Editing a minibinder against a mycobacterial anti-anti-sigma factor

The starting design is a 94-residue minibinder that lays its second and third helices against an anti-anti-sigma factor from Mycolicibacterium neoaurum. Nothing here has been made or assayed: the structures and the effects on binding are all computed.

The target sequence: MIRVAGVVDMLTAQILVERLDLALATAPSTLIVDLTEVEFFAAAGIAAVVHAHRIAGHACGLAVVADSYVVLRPITLSNADQEVNLCASMRDAFMLLDITVD

The starting binder: SDEETLEELEEIAEELKELVVPKLTEKNKRKVRRIVRRLRRILKRSKNEDIRDAAIKGYNFFEEALAGNADPNSKYEYSIGFKGGKFYISRKPR

The binder's helix 2 covers the target's loop residues Val7, Leu11, Glu39 and Phe40. Helix 3 runs from the target's helical Tyr69, Arg73, Pro74 and Leu77, past Ala43 and Ala44, to Met10 in a loop. Each mutant is built from, and compared with, the best design so far, the incumbent.

Per the model, Asp53 to Phe with Ile56 to Trp, both in helix 3, probably lowers affinity sharply. The mutant has no reliable placement on the target. Asp53 forms a salt bridge with the target's Arg73, while Ile56 nestles among its Tyr69, Arg73 and Pro74. Losing the charge pair or crowding that space could each be responsible.

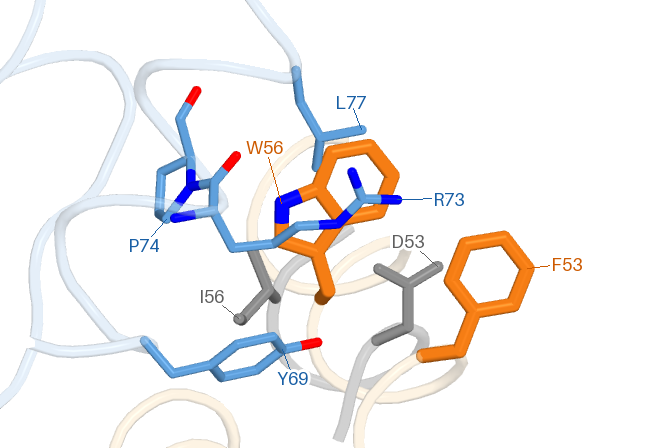
Asp53 to Phe and Ile56 to Trp, laid onto the starting pose by the target's Tyr69, Arg73, Pro74 and Leu77, with old side chains gray, new ones orange and target residues blue. The close-ups each come from a single predicted structure, whose polar contacts are dashed; only those that persist from model to model count as bonds in the text.

The binder is next changed by Leu24 to Phe, in the loop before helix 2, and the prediction is stronger binding. Both side chains rest against the target's Met10, but the ring may offer that flexible, greasy residue a broader surface. This mutant becomes the incumbent.

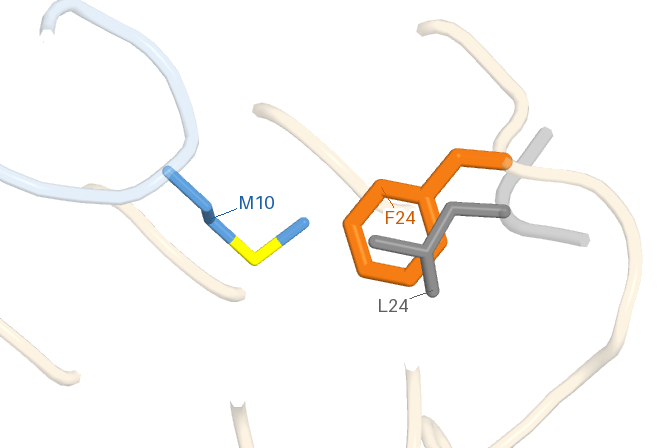
Leu24 to Phe beside the target's Met10.

The variant with Phe24 back to Leu and Arg40 to Met has far lower predicted affinity than the incumbent, and the model cannot dock it convincingly. Arg40, in helix 2, lies along the target's Val7, Glu39 and Phe40 and pairs its charge with Glu39. Methionine cannot form that bridge. Since this is simply the starting design plus Met40, that edit appears harmful on its own.

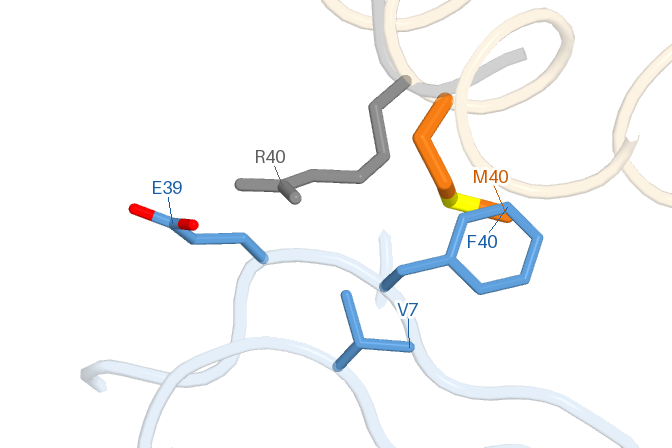
Arg40 to Met, laid onto the incumbent's pose by the target's Val7, Glu39 and Phe40.

In the computation, Arg40 to Met with Arg52 to Lys weakens binding greatly, again leaving the binder's position uncertain. Arg52, in helix 3, leans on the target's Tyr69, and lysine preserves its charge. Keeping Phe24 and adding Lys52 evidently does not make Met40 tolerable.

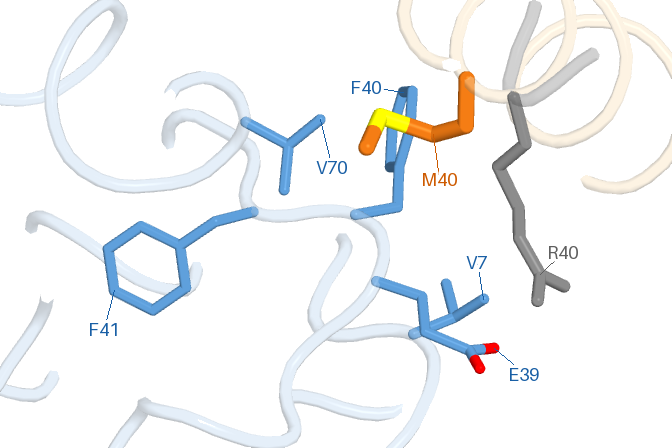
Arg40 to Met, laid onto the incumbent's pose by the target's Val7, Glu39, Phe40, Phe41 and Val70.

According to the model, Arg40 to Met with Leu66 to Arg probably boosts affinity. Met40 gives up the salt bridge but still touches the target's Val7, Glu39 and Phe40. In helix 3, Arg66 meets the target's Met10 as leucine did, plausibly through its hydrocarbon stem. The contacts do not explain why Met40 fares well in this company. Both edits carry forward.

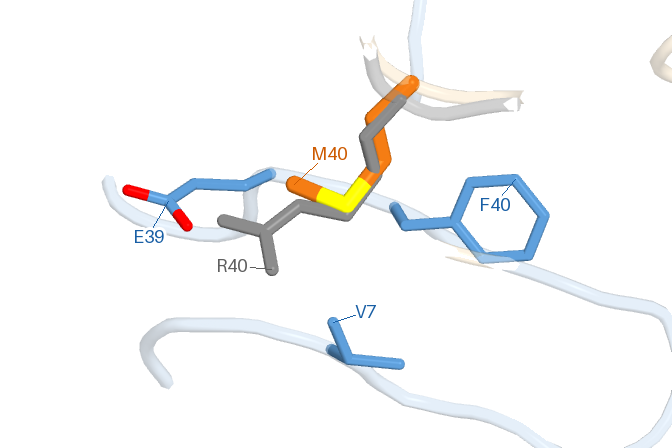
Arg40 to Met by the target's Val7, Glu39 and Phe40.

The binder now takes Phe24 back to Leu and Arg52 to Lys, and what follows is a predicted gain in binding. Leu24 keeps the target's Met10 but gives up a contact with its Leu11 that the ring has in the incumbent. Lys52 replaces arginine against the target's Tyr69. Both edits appeared in unsuccessful mutants earlier, so their value seems to depend on context. The new incumbent carries Met40, Lys52 and Arg66.

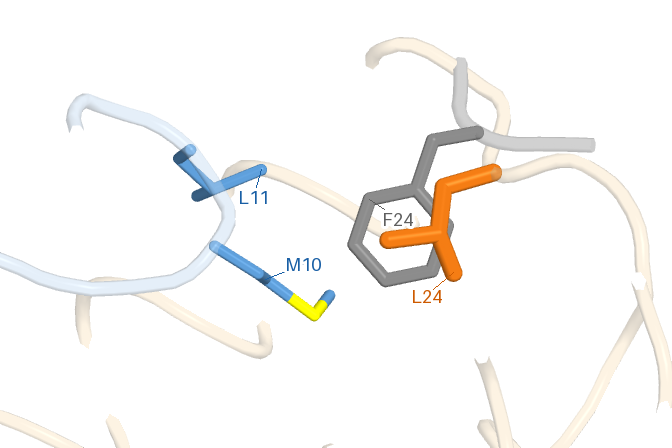
Phe24 to Leu by the target's Met10 and Leu11.

With Tyr59 to Trp, in helix 3, modelled affinity falls far below the incumbent's. Tyrosine spans the target's Asp9, Phe40 and Ala42, whereas tryptophan reaches only Phe40. The binder's Glu63 also trades its hydrogen bond to the target's Ala43 backbone for simple contact, and Asn60 loses the target's Ala42. The larger ring seems to fit poorly and disturb its neighbors.

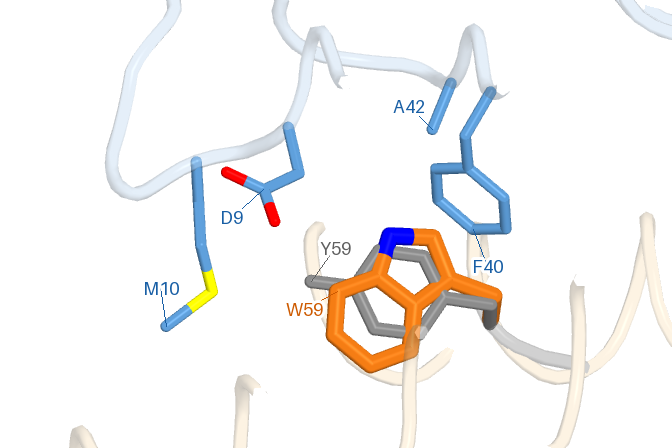
Tyr59 to Trp among the target's Asp9, Met10, Phe40 and Ala42.

Lys29 to Phe in helix 2, with Lys57 to Phe in helix 3, is predicted to weaken binding greatly. The rings keep the lysines' respective partners, the target's Leu11 and Leu77, but the binder's Arg33 loses Leu11 and its Ile56 loses Leu77. A lysine stem may already give these leucines enough cover while leaving room for neighbors.

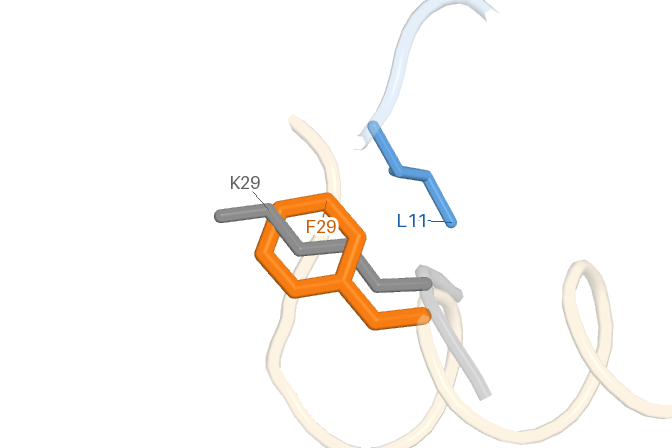
Lys29 to Phe beside the target's Leu11.

Per the model, Met40 to Asn with Glu63 to Val probably cuts affinity severely, and no dependable complex emerges. Glu63, in helix 3, hydrogen-bonds to the backbone of the target's Met10, Ala43 and Ala44, which a valine side chain cannot do. Asparagine is also shorter and more polar than the methionine covering the target's Val7 and Phe40. Either loss could matter.

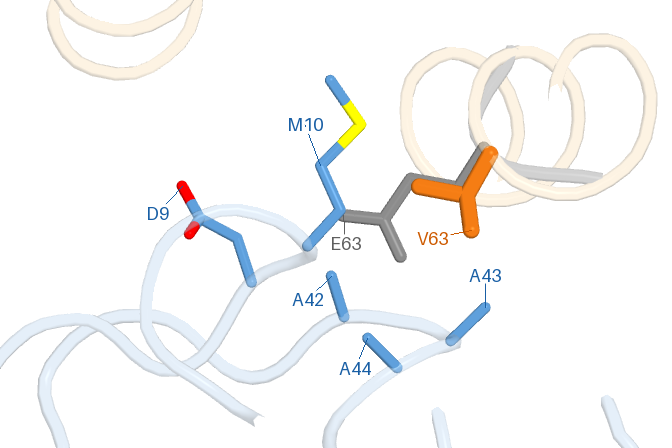
Glu63 to Val, laid onto the incumbent's pose by the target's Asp9, Met10, Ala42, Ala43 and Ala44.

The binder is changed by Lys52 to Phe and Lys57 to Phe, and the expected result is much poorer binding. The rings still meet the target's Tyr69 and Leu77, respectively, while the binder's Ile56 slips off Tyr69. As in the earlier mutant containing Phe57, added aromatic bulk comes with less contact for Ile56.

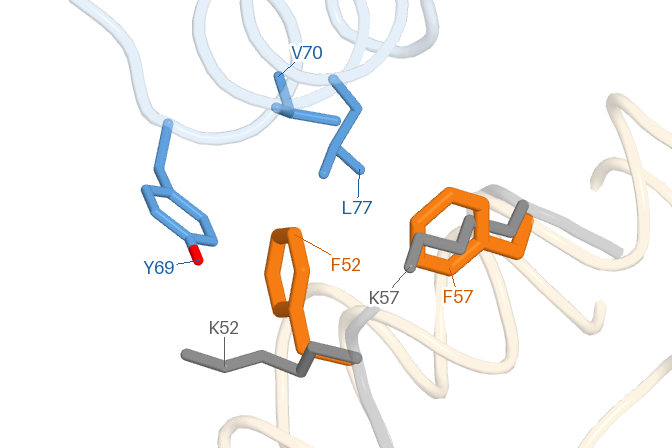
Lys52 to Phe and Lys57 to Phe by the target's Tyr69, Val70 and Leu77.

The variant with Phe62 to Met and Glu63 to Lys has computed affinity far below the incumbent's, with no trustworthy binding geometry. In the incumbent, Phe62 of helix 3 sits against the target's Met10. Methionine stays hydrophobic there, but lysine cannot accept hydrogen bonds from backbone NH groups as glutamate can. That makes Lys63 the likelier culprit, though the edits are not separated.

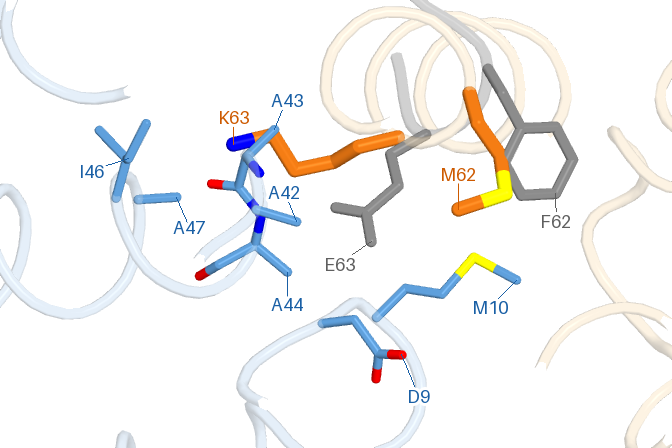
Phe62 to Met and Glu63 to Lys, laid onto the incumbent's pose by the target's Asp9, Met10, Ala42, Ala43, Ala44, Ile46 and Ala47.

Phe62 to Ile is predicted to weaken binding. Isoleucine only grazes the target's Met10, the binder's Leu24 loses that residue too, and Asn60 comes away from the target's Ala42. Hydrophobicity alone seems insufficient here without the reach of the ring.

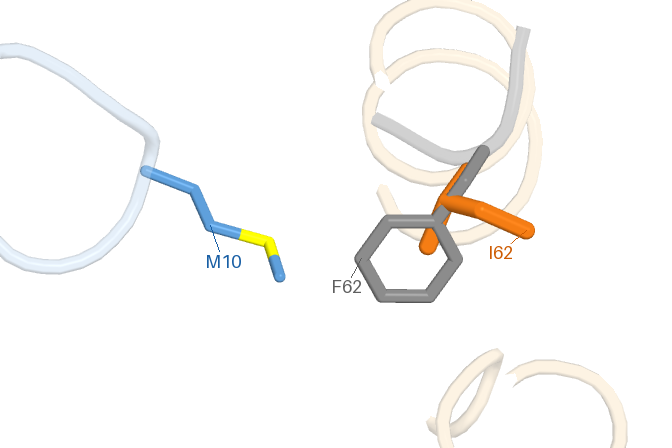
Phe62 to Ile beside the target's Met10.

By the model's account, Tyr59 to Lys with Phe62 to Ser probably lowers affinity a great deal. Lys59 keeps the target's Phe40 and gains a salt bridge to its Asp9, but loses Ala42, while Ser62 makes no lasting contact. The binder shifts, with Ile56 leaving the target's Leu77 and Asn60 no longer resting on its Ala43. The new charge pair apparently cannot repay the loss of both rings.

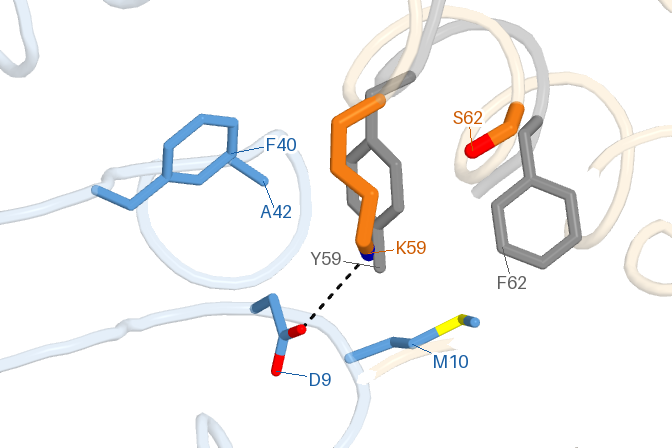
Tyr59 to Lys and Phe62 to Ser by the target's Asp9, Met10, Phe40 and Ala42.

The binder receives Met40 to Trp and Phe62 to Val, and predicted binding suffers badly. Trp40 loses the target's Val7 and merely brushes its Glu39 and Phe40, so a bigger side chain covers less. Val62 hardly reaches the target's Met10, echoing isoleucine.

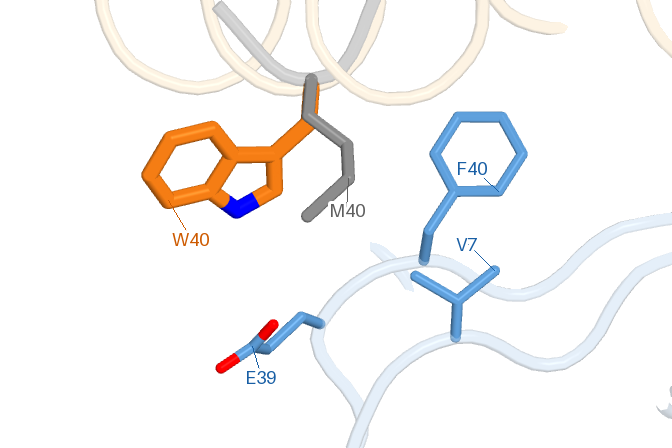
Met40 to Trp by the target's Val7, Glu39 and Phe40.

The variant with Leu6 to Ile and Asn60 to Gln roughly matches the incumbent in modelled affinity. Position 6, in helix 1, stays clear of the target. In helix 3, the longer Gln60 hydrogen-bonds to the backbone of the target's Pro74 instead of Ala43. It still touches Ala43 but releases Ala42, and the binder's Glu63 now rests against both. The exchange looks even, and the incumbent stays.

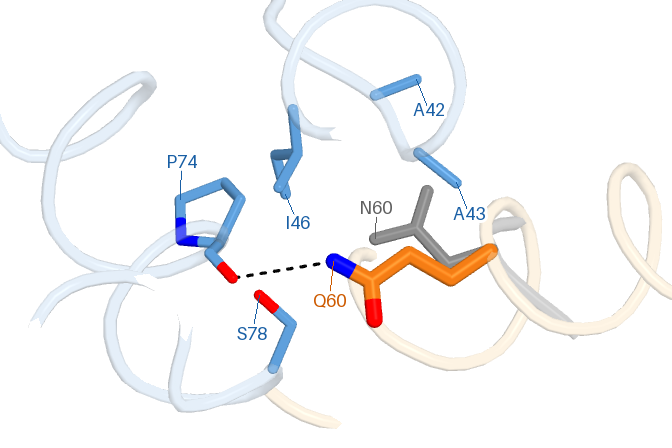
Asn60 to Gln among the target's Ala42, Ala43, Ile46, Pro74 and Ser78.

In the computation, Met40 to Tyr with Ile56 to Thr weakens binding greatly. Tyr40 touches only the target's Glu39, abandoning its Val7 and Phe40. The smaller, more polar Thr56 retains the target's Pro74 and Leu77 but loses Tyr69 and Arg73. The binder's Leu43 and Asp53 pick up Tyr69, seemingly too little to offset the lost hydrophobic cover.

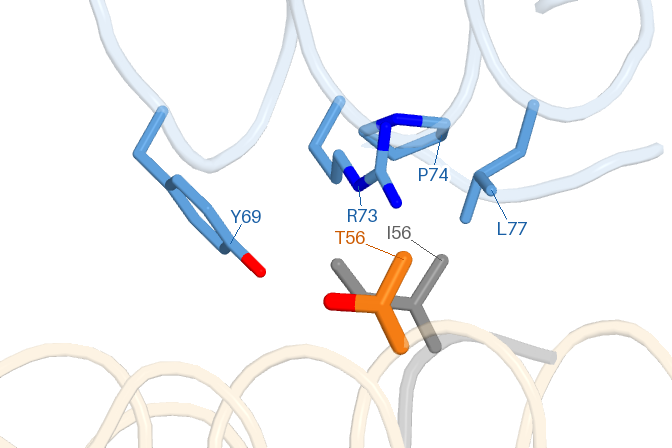
Ile56 to Thr by the target's Tyr69, Arg73, Pro74 and Leu77.

Per the model, Val32 to Tyr with Tyr59 to Leu probably reduces affinity steeply. In helix 2, Tyr32 keeps valine's contact with the target's Leu11, adds its Met10 and hydrogen-bonds to its Asp9. Leu59 holds the target's Phe40 and Ala42 but loses Asp9, and Ile56 leaves the target's Leu77. Extra contacts do not guarantee a better fit, and either edit could be at fault.

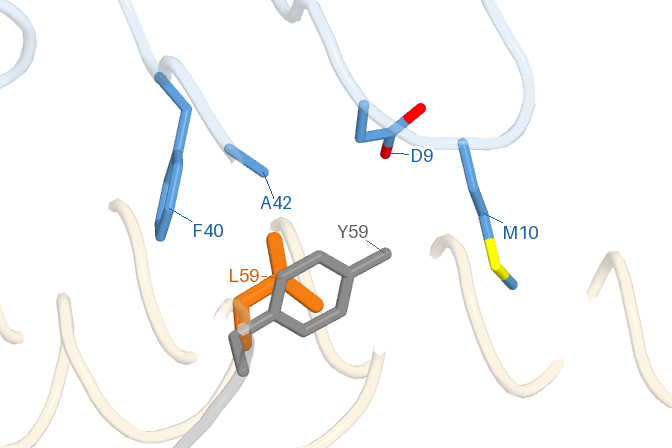
Tyr59 to Leu by the target's Asp9, Met10, Phe40 and Ala42.

The binder is changed by Lys57 to His and Glu63 to Trp, and a large loss of binding is predicted. His57 scarcely meets the target's Leu77. Trp63 lies against the target's Met10 and Leu11 but forfeits glutamate's backbone hydrogen bonds, and the binder's Leu24, Ile56 and Asn60 all shed contacts. Greasy bulk seems a poor substitute for that polar anchor.

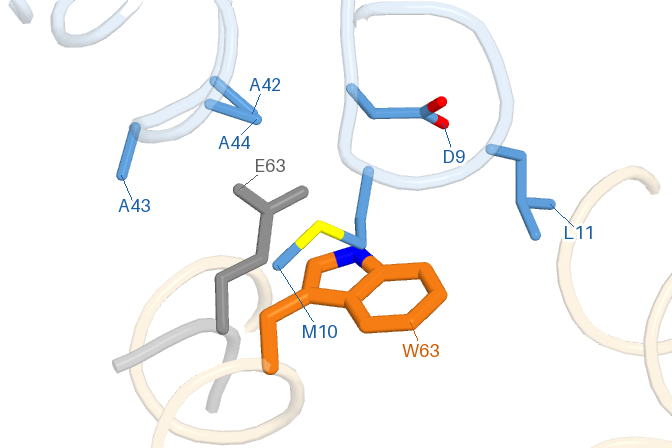
Glu63 to Trp by the target's Asp9, Met10, Leu11, Ala42, Ala43 and Ala44.

The best design overall therefore carries Arg40 to Met, Arg52 to Lys and Leu66 to Arg, with Leu24 restored. Its interface is confidently modelled, and its predicted binding is far better than the starting design's.

The final binder: SDEETLEELEEIAEELKELVVPKLTEKNKRKVRRIVRRLMRILKRSKNEDIKDAAIKGYNFFEEARAGNADPNSKYEYSIGFKGGKFYISRKPR

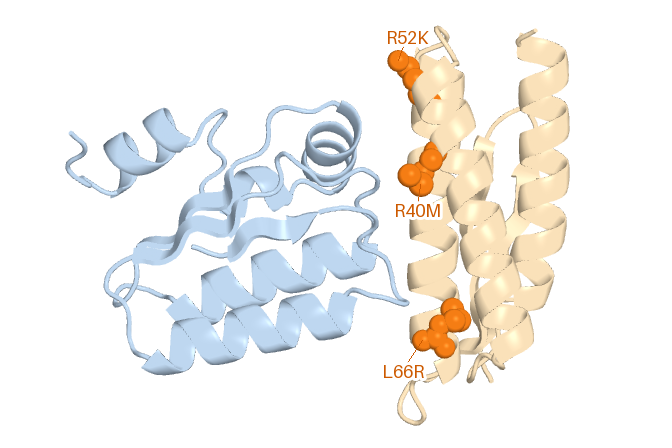
The whole final complex, with the target pale blue, the binder pale orange and side chains that differ from the start as orange spheres.

Against this target, the predictions favor a helix 3 with a polar anchor amid well-fitted hydrophobic side chains. Glu63 bonds to the backbone of the target's Met10, Ala43 and Ala44, with an amide, asparagine or glutamine, at binder position 60. Tyr59 spans the target's Asp9, Phe40 and Ala42, Phe62 reaches its Met10, and Ile56 fills the space by its Tyr69, Arg73, Pro74 and Leu77, next to the salt bridge from Asp53. The single edits make the clearest case for Tyr59 and Phe62, while the evidence for Glu63, Ile56 and Asp53 comes from paired edits.

Around that center, the predictions favor aliphatic side chains from helix 2 over the target's Val7, Leu11 and Phe40, and long, flexible ones at binder positions 29, 40, 52, 57 and 66. Met40 succeeds only in designs that also carry Arg66, so the two are best kept together. The models argue against replacing Glu63, shrinking Phe62 or swapping Tyr59, and mutants with aromatic rings at 29, 40, 52, 53, 56 or 57 all fare poorly, though always with a second edit present.